The site on translation initiation factor IF-1 from Coxiella burnetii posed a problem of mixed chemistry. A binder had to cover a hydrophobic patch, formed by strands and an adjoining loop, while accommodating the acidic and polar side chains around its edge. Every structure and binding effect described here was predicted by computation, and none was measured.

Target sequence: MAKEESIEMQGTVVDSLPNTTFRVKLENGHVVTAHISGRMRKHYIRILTGDAVTVELTPYDLTRGRIVYREAGKKPPTSKAEE

Starting minibinder, 94 residues: SEEEEERRIVRILRRIVRFAEIFIELMEKGKVKSVEYADFLLFIVEKYFRRLLKNIAKAKGKNPKYYKALLKFKKAIKKNLKMLRKLIKKLKAQ

Computed backbone of the complex, before any changes:
Amino acid sequence: MAKEESIEMQGTVVDSLPNTTFRVKLENGHVVTAHISGRMRKHYIRILTGDAVTVELTPYDLTRGRIVYREAGKKPPTSKAEE
Amino acid sequence: SEEEEERRIVRILRRIVRFAEIFIELMEKGKVKSVEYADFLLFIVEKYFRRLLKNIAKAKGKNPKYYKALLKFKKAIKKNLKMLRKLIKKLKAQ
């Protein structure tokens, strides 16, 4: 239910903050403050500066997001789904 | 699979429509003060609209249920874009 109001955007981690919080630069240049998802925290997923991540945003606050997926750093997203 | 990819695309488009509708409502209530954030949303919705047009072209003559769903999203997103542009113009005039 709540996920139907959110969108996912790709970005690159540019800074690491306390409490599993990160600054993520999105494709359009905007920088958001994002926490890792509870699922990623439970699985001890490590996020490092330079990692490509997917950030979940809601319309209520575009300055904050939730990291829901980590990619291997440099590759393109799914190759078949690009524009 | 191709069917799984089509479902994923529909899910993304449904989320974009809802996201934009809620943001438009917030703008109408005067709760969005930042032109920068409104332009950010417009960029996002325009990006997905262009991707949708490409998917419509690919889907024509193939999966009719999927194709018709994409056409419905085209109408909804076009409506959202028109309203966003109107509201952003109004916001910039203040």
């Amino acid at each position: 239910m709540a996920k139907e109001e959110s969108i996912e955007m790709q970005g690159t981690v540019v800074d690491s903050l306390p409490n599993t919080t990160f600054r993520v630069k999105l494709e359009n240049g905007h920088v958001v403050t994002a926490h890792i998802s509870g699922r990623m925290r439970k699985h001890y997923i490590r996020i490092l500066t330079g990692d490509a991540v997917t950030v979940e945003l809601t319309p209520y606050d575009l300055t904050r997001g939730r990291i829901v997926y980590r990619e291997a750093g440099k590759k393109p997203p799914t190759s078949k789904a690009e524009e | 699979s191709e069917e799984e990819e089509e479902r994923r695309i529909v899910r993304i488009l449904r989320r974009i429509v809802r996201f934009a509708e809620i943001f438009i409502e917030l703008m109408e209530k005067g709760k969005v003060k930042s032109v920068e954030y409104a332009d950010f949303l417009l960029f996002i919705v325009e990006k997905y609209f262009r991707r949708l047009l490409k998917n419509i072209a690919k889907a024509k003559g193939k999966n009719p249920k999927y194709y018709k769903a994409l056409l419905k999203f085209k109408k909804a997103i076009k409506k959202n874009l028109k309203m966003l542009r109107k509201l952003i113009k109004k916001l910039k005039a203040q």

The starting design met the target with two helices. Helix 1 laid F19 across target I7, L57 and L62, among others, and set I22, F23 and L26 against the target loop containing P59 and Y60. Helix 2 placed F40 and I44 around target M9. Each mutant was compared with the working design, the best one up to that point.

The first mutant carried K54R in helix 2, where the lysine had no lasting contact with the target. The predicted outcome was essentially no change in affinity. The arginine lay against target E82 and hydrogen-bonded to the backbone of A81 and E82, while binder R15 lost its hydrogen bond to the backbone of target K3. Bonds to a probably mobile chain end may have been worth little, and the swap was not kept.

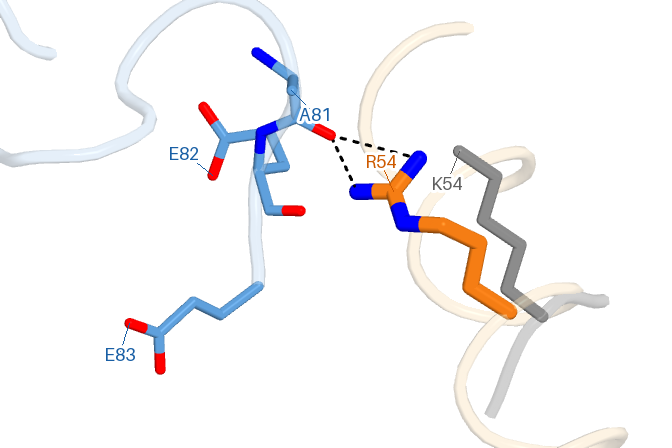
K54R is shown with target A81, E82 and E83, with the old side chain in gray, the new one in orange and the target residues in blue. Dashes in these pictures mark polar contacts in a single prediction; the description keeps to bonds found in a majority of the models.

I16V shortened a helix 1 side chain that had rested on target I7. In the model, this variant bound about as strongly as the working design. The valine only grazed I7, which suggested that close packing from this position mattered little. The binder retained I16.

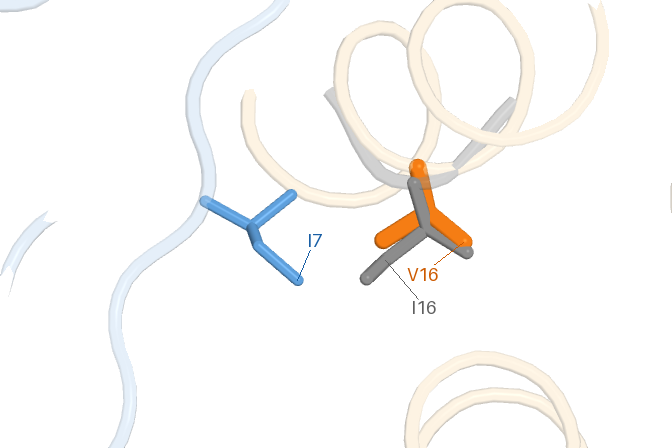
The I16V swap is shown beside target I7.

I44F put an aromatic ring in helix 2, where the isoleucine had sat against target I7 and M9. Predicted affinity came out roughly flat. The ring met the same two residues, while binder I16, F23 and F40 lost contact with target I7, L62 and L26, respectively. The extra bulk may have rearranged the packing without improving it, and I44 stayed.

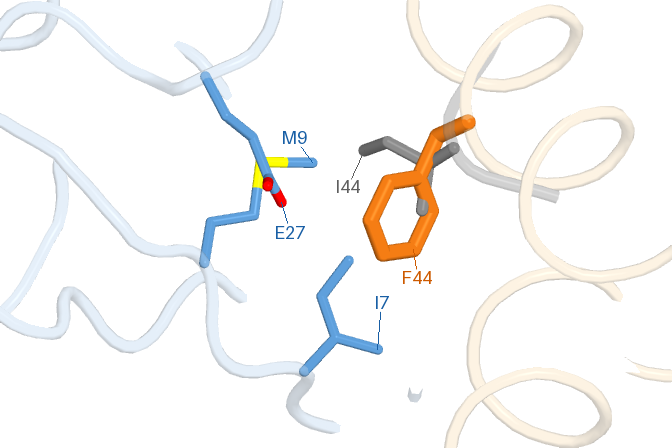
The I44F swap is shown with target I7, M9 and E27.

The next mutant combined E5R in helix 1 with Y37I in helix 2. Binder E5 had no regular partner on the target, and Y37 had leaned on target T63. Engineered into the working design, the pair was predicted to tighten binding. R5 also found no steady partner, but I37 settled on target L62, as did binder L41, and binder F40 reached target L57. An aliphatic residue may have suited the area around L62, and the charge reversal may have complemented the target's glutamates. Neither swap was tested alone, and both were carried forward.

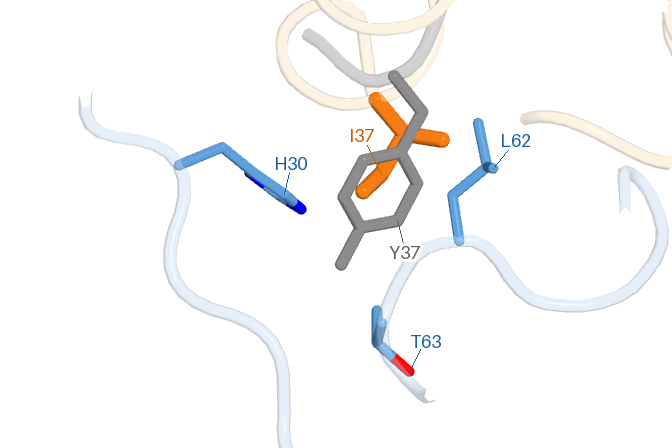
The Y37I swap is shown with target H30, L62 and T63.

R18K and N55H came together. R18 in helix 1 had just brushed target E5, and N55 in helix 2 had made no consistent contact. The computed outcome was little change in affinity. K18 formed a salt bridge with target E4, and H55 hydrogen-bonded to the backbone of target E83. Such polar contacts near the chain ends probably competed with water for little net return, and neither swap was adopted.

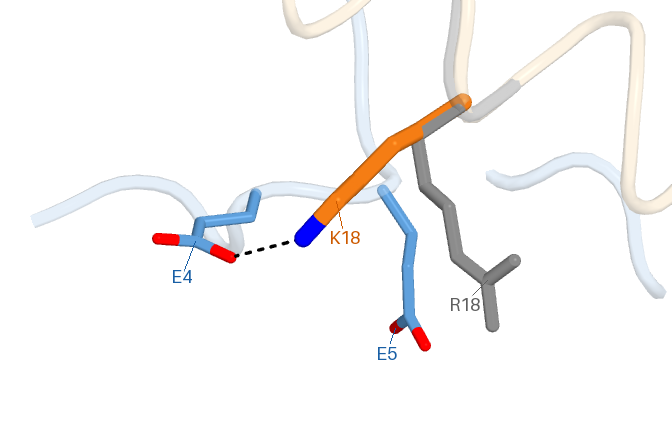
The R18K swap is shown with target E4 and E5.

Another mutant paired L13M in helix 1 with L41A in helix 2. L13 had no stable hold on the target, whereas L41 had pressed against target L62. This variant was predicted to bind far more strongly, and it became the working design. M13 still lacked a steady contact, A41 scarcely reached L62, and binder F43 picked up target M9. These contacts did not explain so large a gain. A smaller residue at 41 might have let helix 2 settle better, or methionine might have eased the binder's internal packing, but the two effects could not be separated.

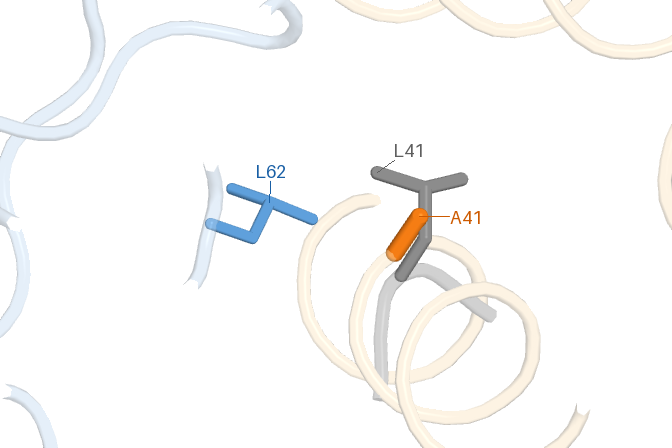
The L41A swap is shown beside target L62.

R5H replaced a helix 1 arginine that by then lay against target E83. Modelled affinity stayed about level. The histidine made only glancing contact with target E82, while binder R14 and K47 gained salt bridges to target E4 and E83, respectively. A full positive charge at position 5 therefore seemed dispensable, though R5 remained in the working design.

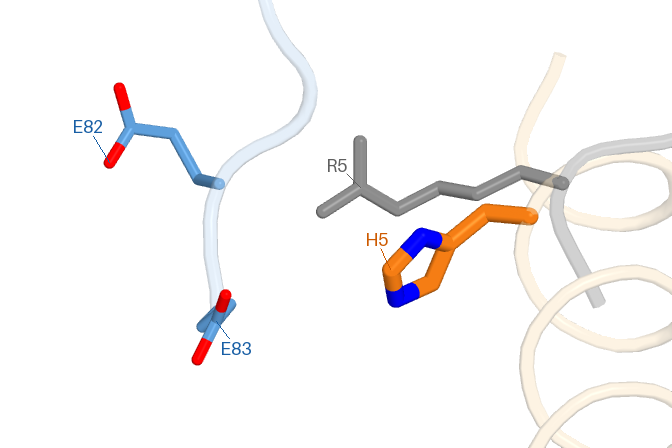
The R5H swap is shown with target E82 and E83.

K47Y changed the helix 2 lysine that had formed a salt bridge with target E27. Built into the working design, it was predicted to preserve binding. The tyrosine hydrogen-bonded to E27 and lay against both E27 and target M9, while binder F40 and F43 lost touch with M9. One set of contacts appeared to have been traded for a comparable one, and K47 was retained.

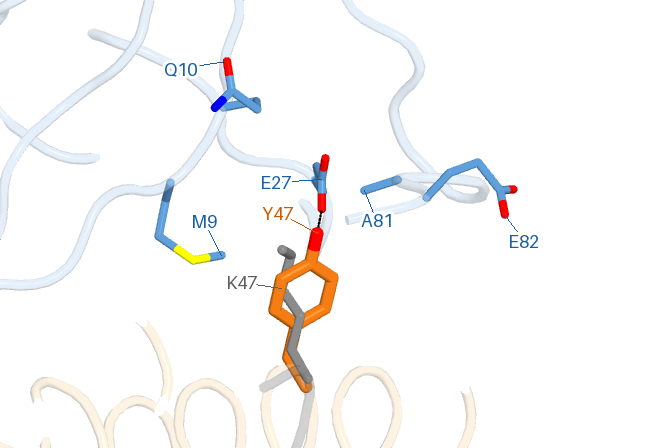
The K47Y swap is shown with target M9, Q10, E27, A81 and E82.

I16M was tested with F43Q. Binder I16 had touched target I7, and F43 in helix 2 had spanned target M9, E27 and N28. The predicted result was no appreciable change in affinity. M16 kept the I7 contact, Q43 exchanged the ring's packing for a hydrogen bond to N28, and binder F40 reached target V32. The partly polar surface facing position 43 could apparently accept an amide as well as a ring. Neither swap was kept.

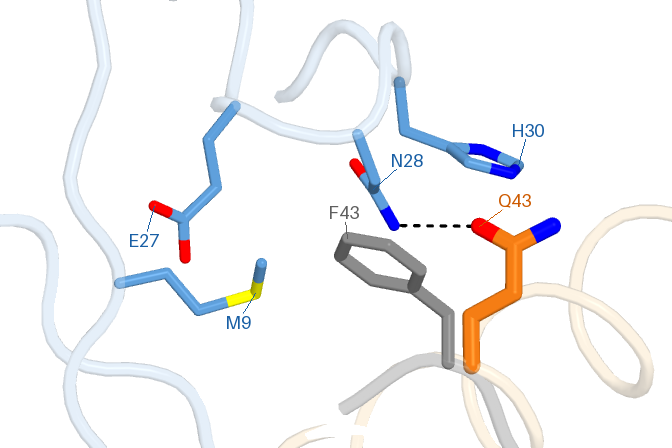
The F43Q swap is shown with target M9, E27, N28 and H30.

F43W, on its own, enlarged the ring that had covered target M9, E27 and N28. The variant was expected to bind slightly more strongly, and it was carried forward. Tryptophan kept the same partners, binder K47 gained contact with M9, and binder F40 exchanged M9 for target V32. The broader, mildly polar indole may have been a somewhat better fit where the hydrophobic patch met its polar edge.

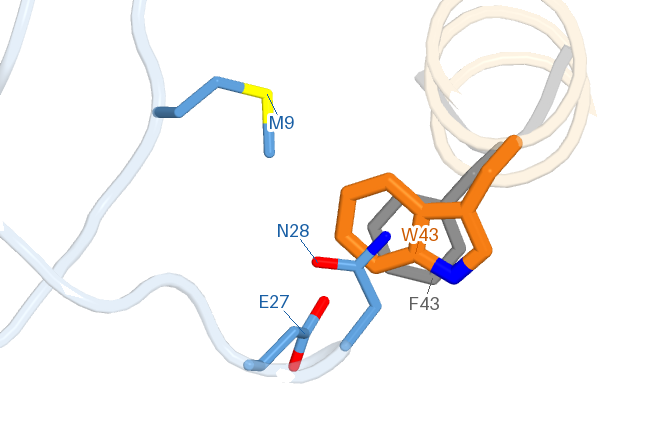
The F43W swap is shown with target M9, E27 and N28.

The reverse swap, W43F, was then combined with N80D in helix 3. W43 had lain over target M9, E27 and N28, while N80 had no persistent target contact. Computed affinity was about flat. F43 met the same residues and D80 found no partner, but the contacts of binder F40 with target V32 and of binder K47 with target M9 disappeared. The tie was consistent with tryptophan's advantage being small, although N80D could have offset a loss. The working design kept W43 and N80.

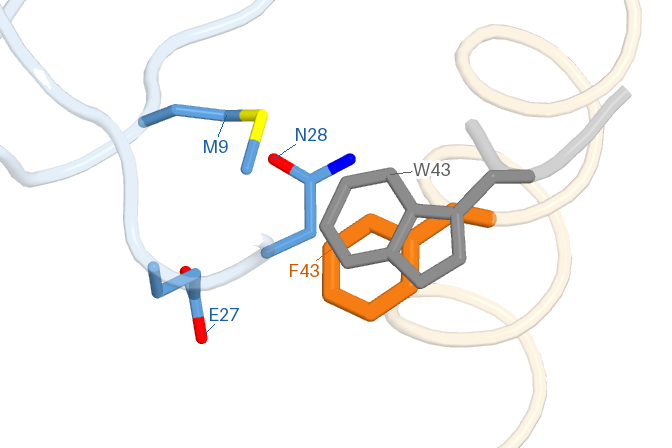
The W43F swap is shown with target M9, E27 and N28.

I44V trimmed the binder residue nestled among target I7, M9 and L62. Introduced into the working design, it left predicted binding much the same. The valine held I7 and M9 but no longer reached L62. Taken with the earlier phenylalanine, this suggested that hydrophobic residues of several sizes could serve here. I44 was left in place.

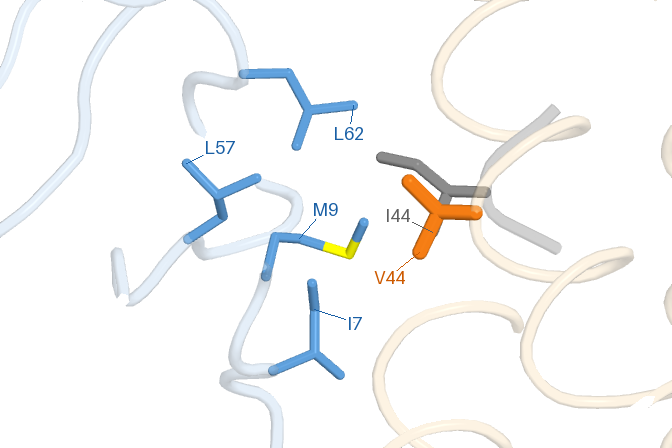
The I44V swap is shown with target I7, M9, L57 and L62.

I22V made the same trim in helix 1, where the isoleucine had met target E5, P59 and Y60. The modelled outcome was no real change in affinity. Valine kept those partners, and binder R18 gained a salt bridge to target E5. The extra carbon of isoleucine seemed to contribute little, and the swap was not taken up.

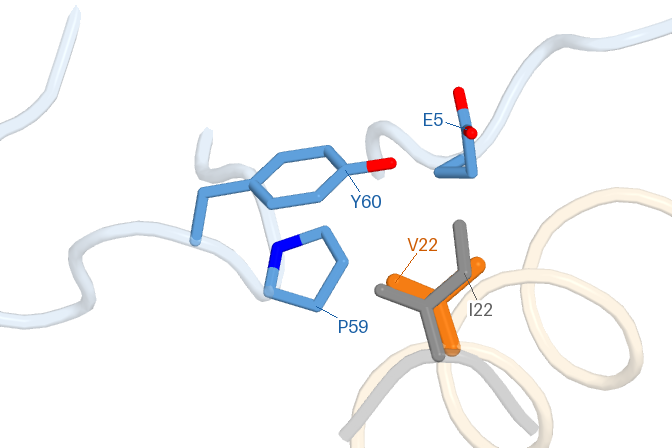
The I22V swap is shown with target E5, P59 and Y60.

M13R was paired with W43F. Binder M13 had no regular target contact, and W43 had covered target M9, E27 and N28. This variant was predicted to bind less strongly and was set aside. R13 hydrogen-bonded to the backbone of target E83, and binder R5 and R8 formed salt bridges with that residue. However, F43 held only N28, and binder F23 came away from target L62. Because W43F had been tolerated alongside N80D, suspicion fell on the arginine, whose charge may have disturbed packing around helix 1, although it was never tested alone.

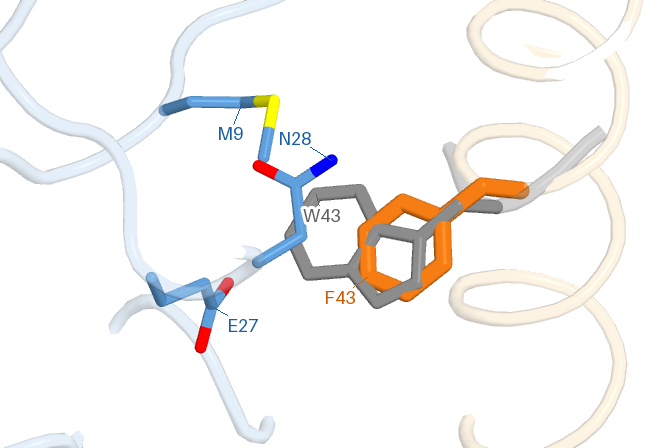
The W43F swap in this mutant is shown with target M9, E27 and N28.

A further mutant joined L26V in helix 1 to F40L in helix 2. Binder L26 had rested on target Y60, and F40 had sat among target L26, H30, V32, L57 and L62. Predicted affinity held roughly steady. V26 still met Y60, but L40 kept only H30, which also gained a hydrogen bond with binder E36. New polar contacts may have offset the lost packing, though the contacts did not clearly account for the tie. Neither swap was retained.

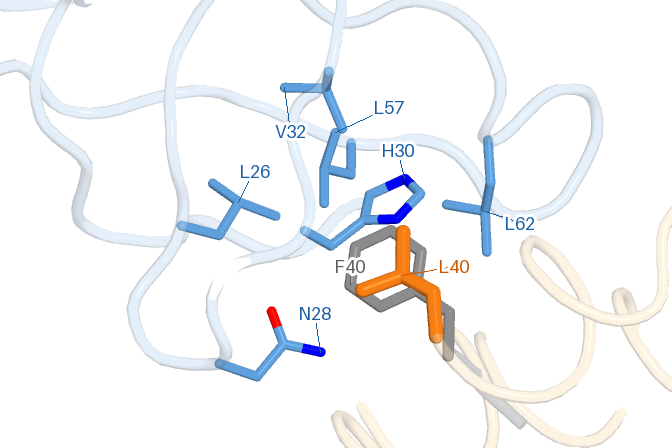
The F40L swap is shown with target L26, N28, H30, V32, L57 and L62.

The best design overall was the one produced by the F43W swap, which differed from the start by E5R, L13M, Y37I, L41A and F43W. It was predicted to bind far better than the starting design, and its interface was modelled with confidence.

Final sequence: SEEERERRIVRIMRRIVRFAEIFIELMEKGKVKSVEIADFALWIVEKYFRRLLKNIAKAKGKNPKYYKALLKFKKAIKKNLKMLRKLIKKLKAQ

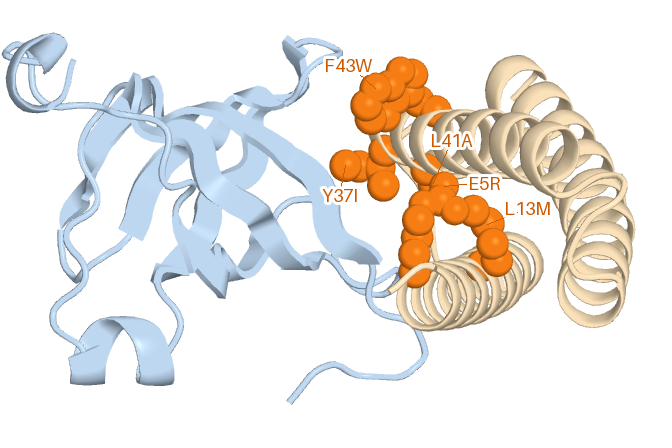
The whole final complex is shown with the target in pale blue, the binder in pale orange and the side chains that differ from the start as orange spheres.

Overall, the predictions favored a hydrophobic binder face with polar residues at its edge. On helix 1, F19, I22, F23 and L26 covered target I7 and the loop from T58 to L62. On helix 2, I37, F40 and I44 converged on target L62, with the latter two extending over the strands. At the edge, binder K47 paired with target E27, and binder Y48 hydrogen-bonded to the backbone of target E8. Tryptophan was slightly preferred at binder position 43, while 16, 22, 26, 40 and 44 tolerated the other hydrophobic residues tried, some only as part of a pair.

The largest predicted gain came with alanine at binder position 41 together with methionine at 13, and a plain one with isoleucine at 37 together with arginine at 5. Extra hydrogen bonds and salt bridges to the target's chain ends brought no evident benefit. The combination to avoid was arginine at 13 with phenylalanine at 43, which gained polar contacts with the target's acidic tail while losing packing on its hydrophobic patch.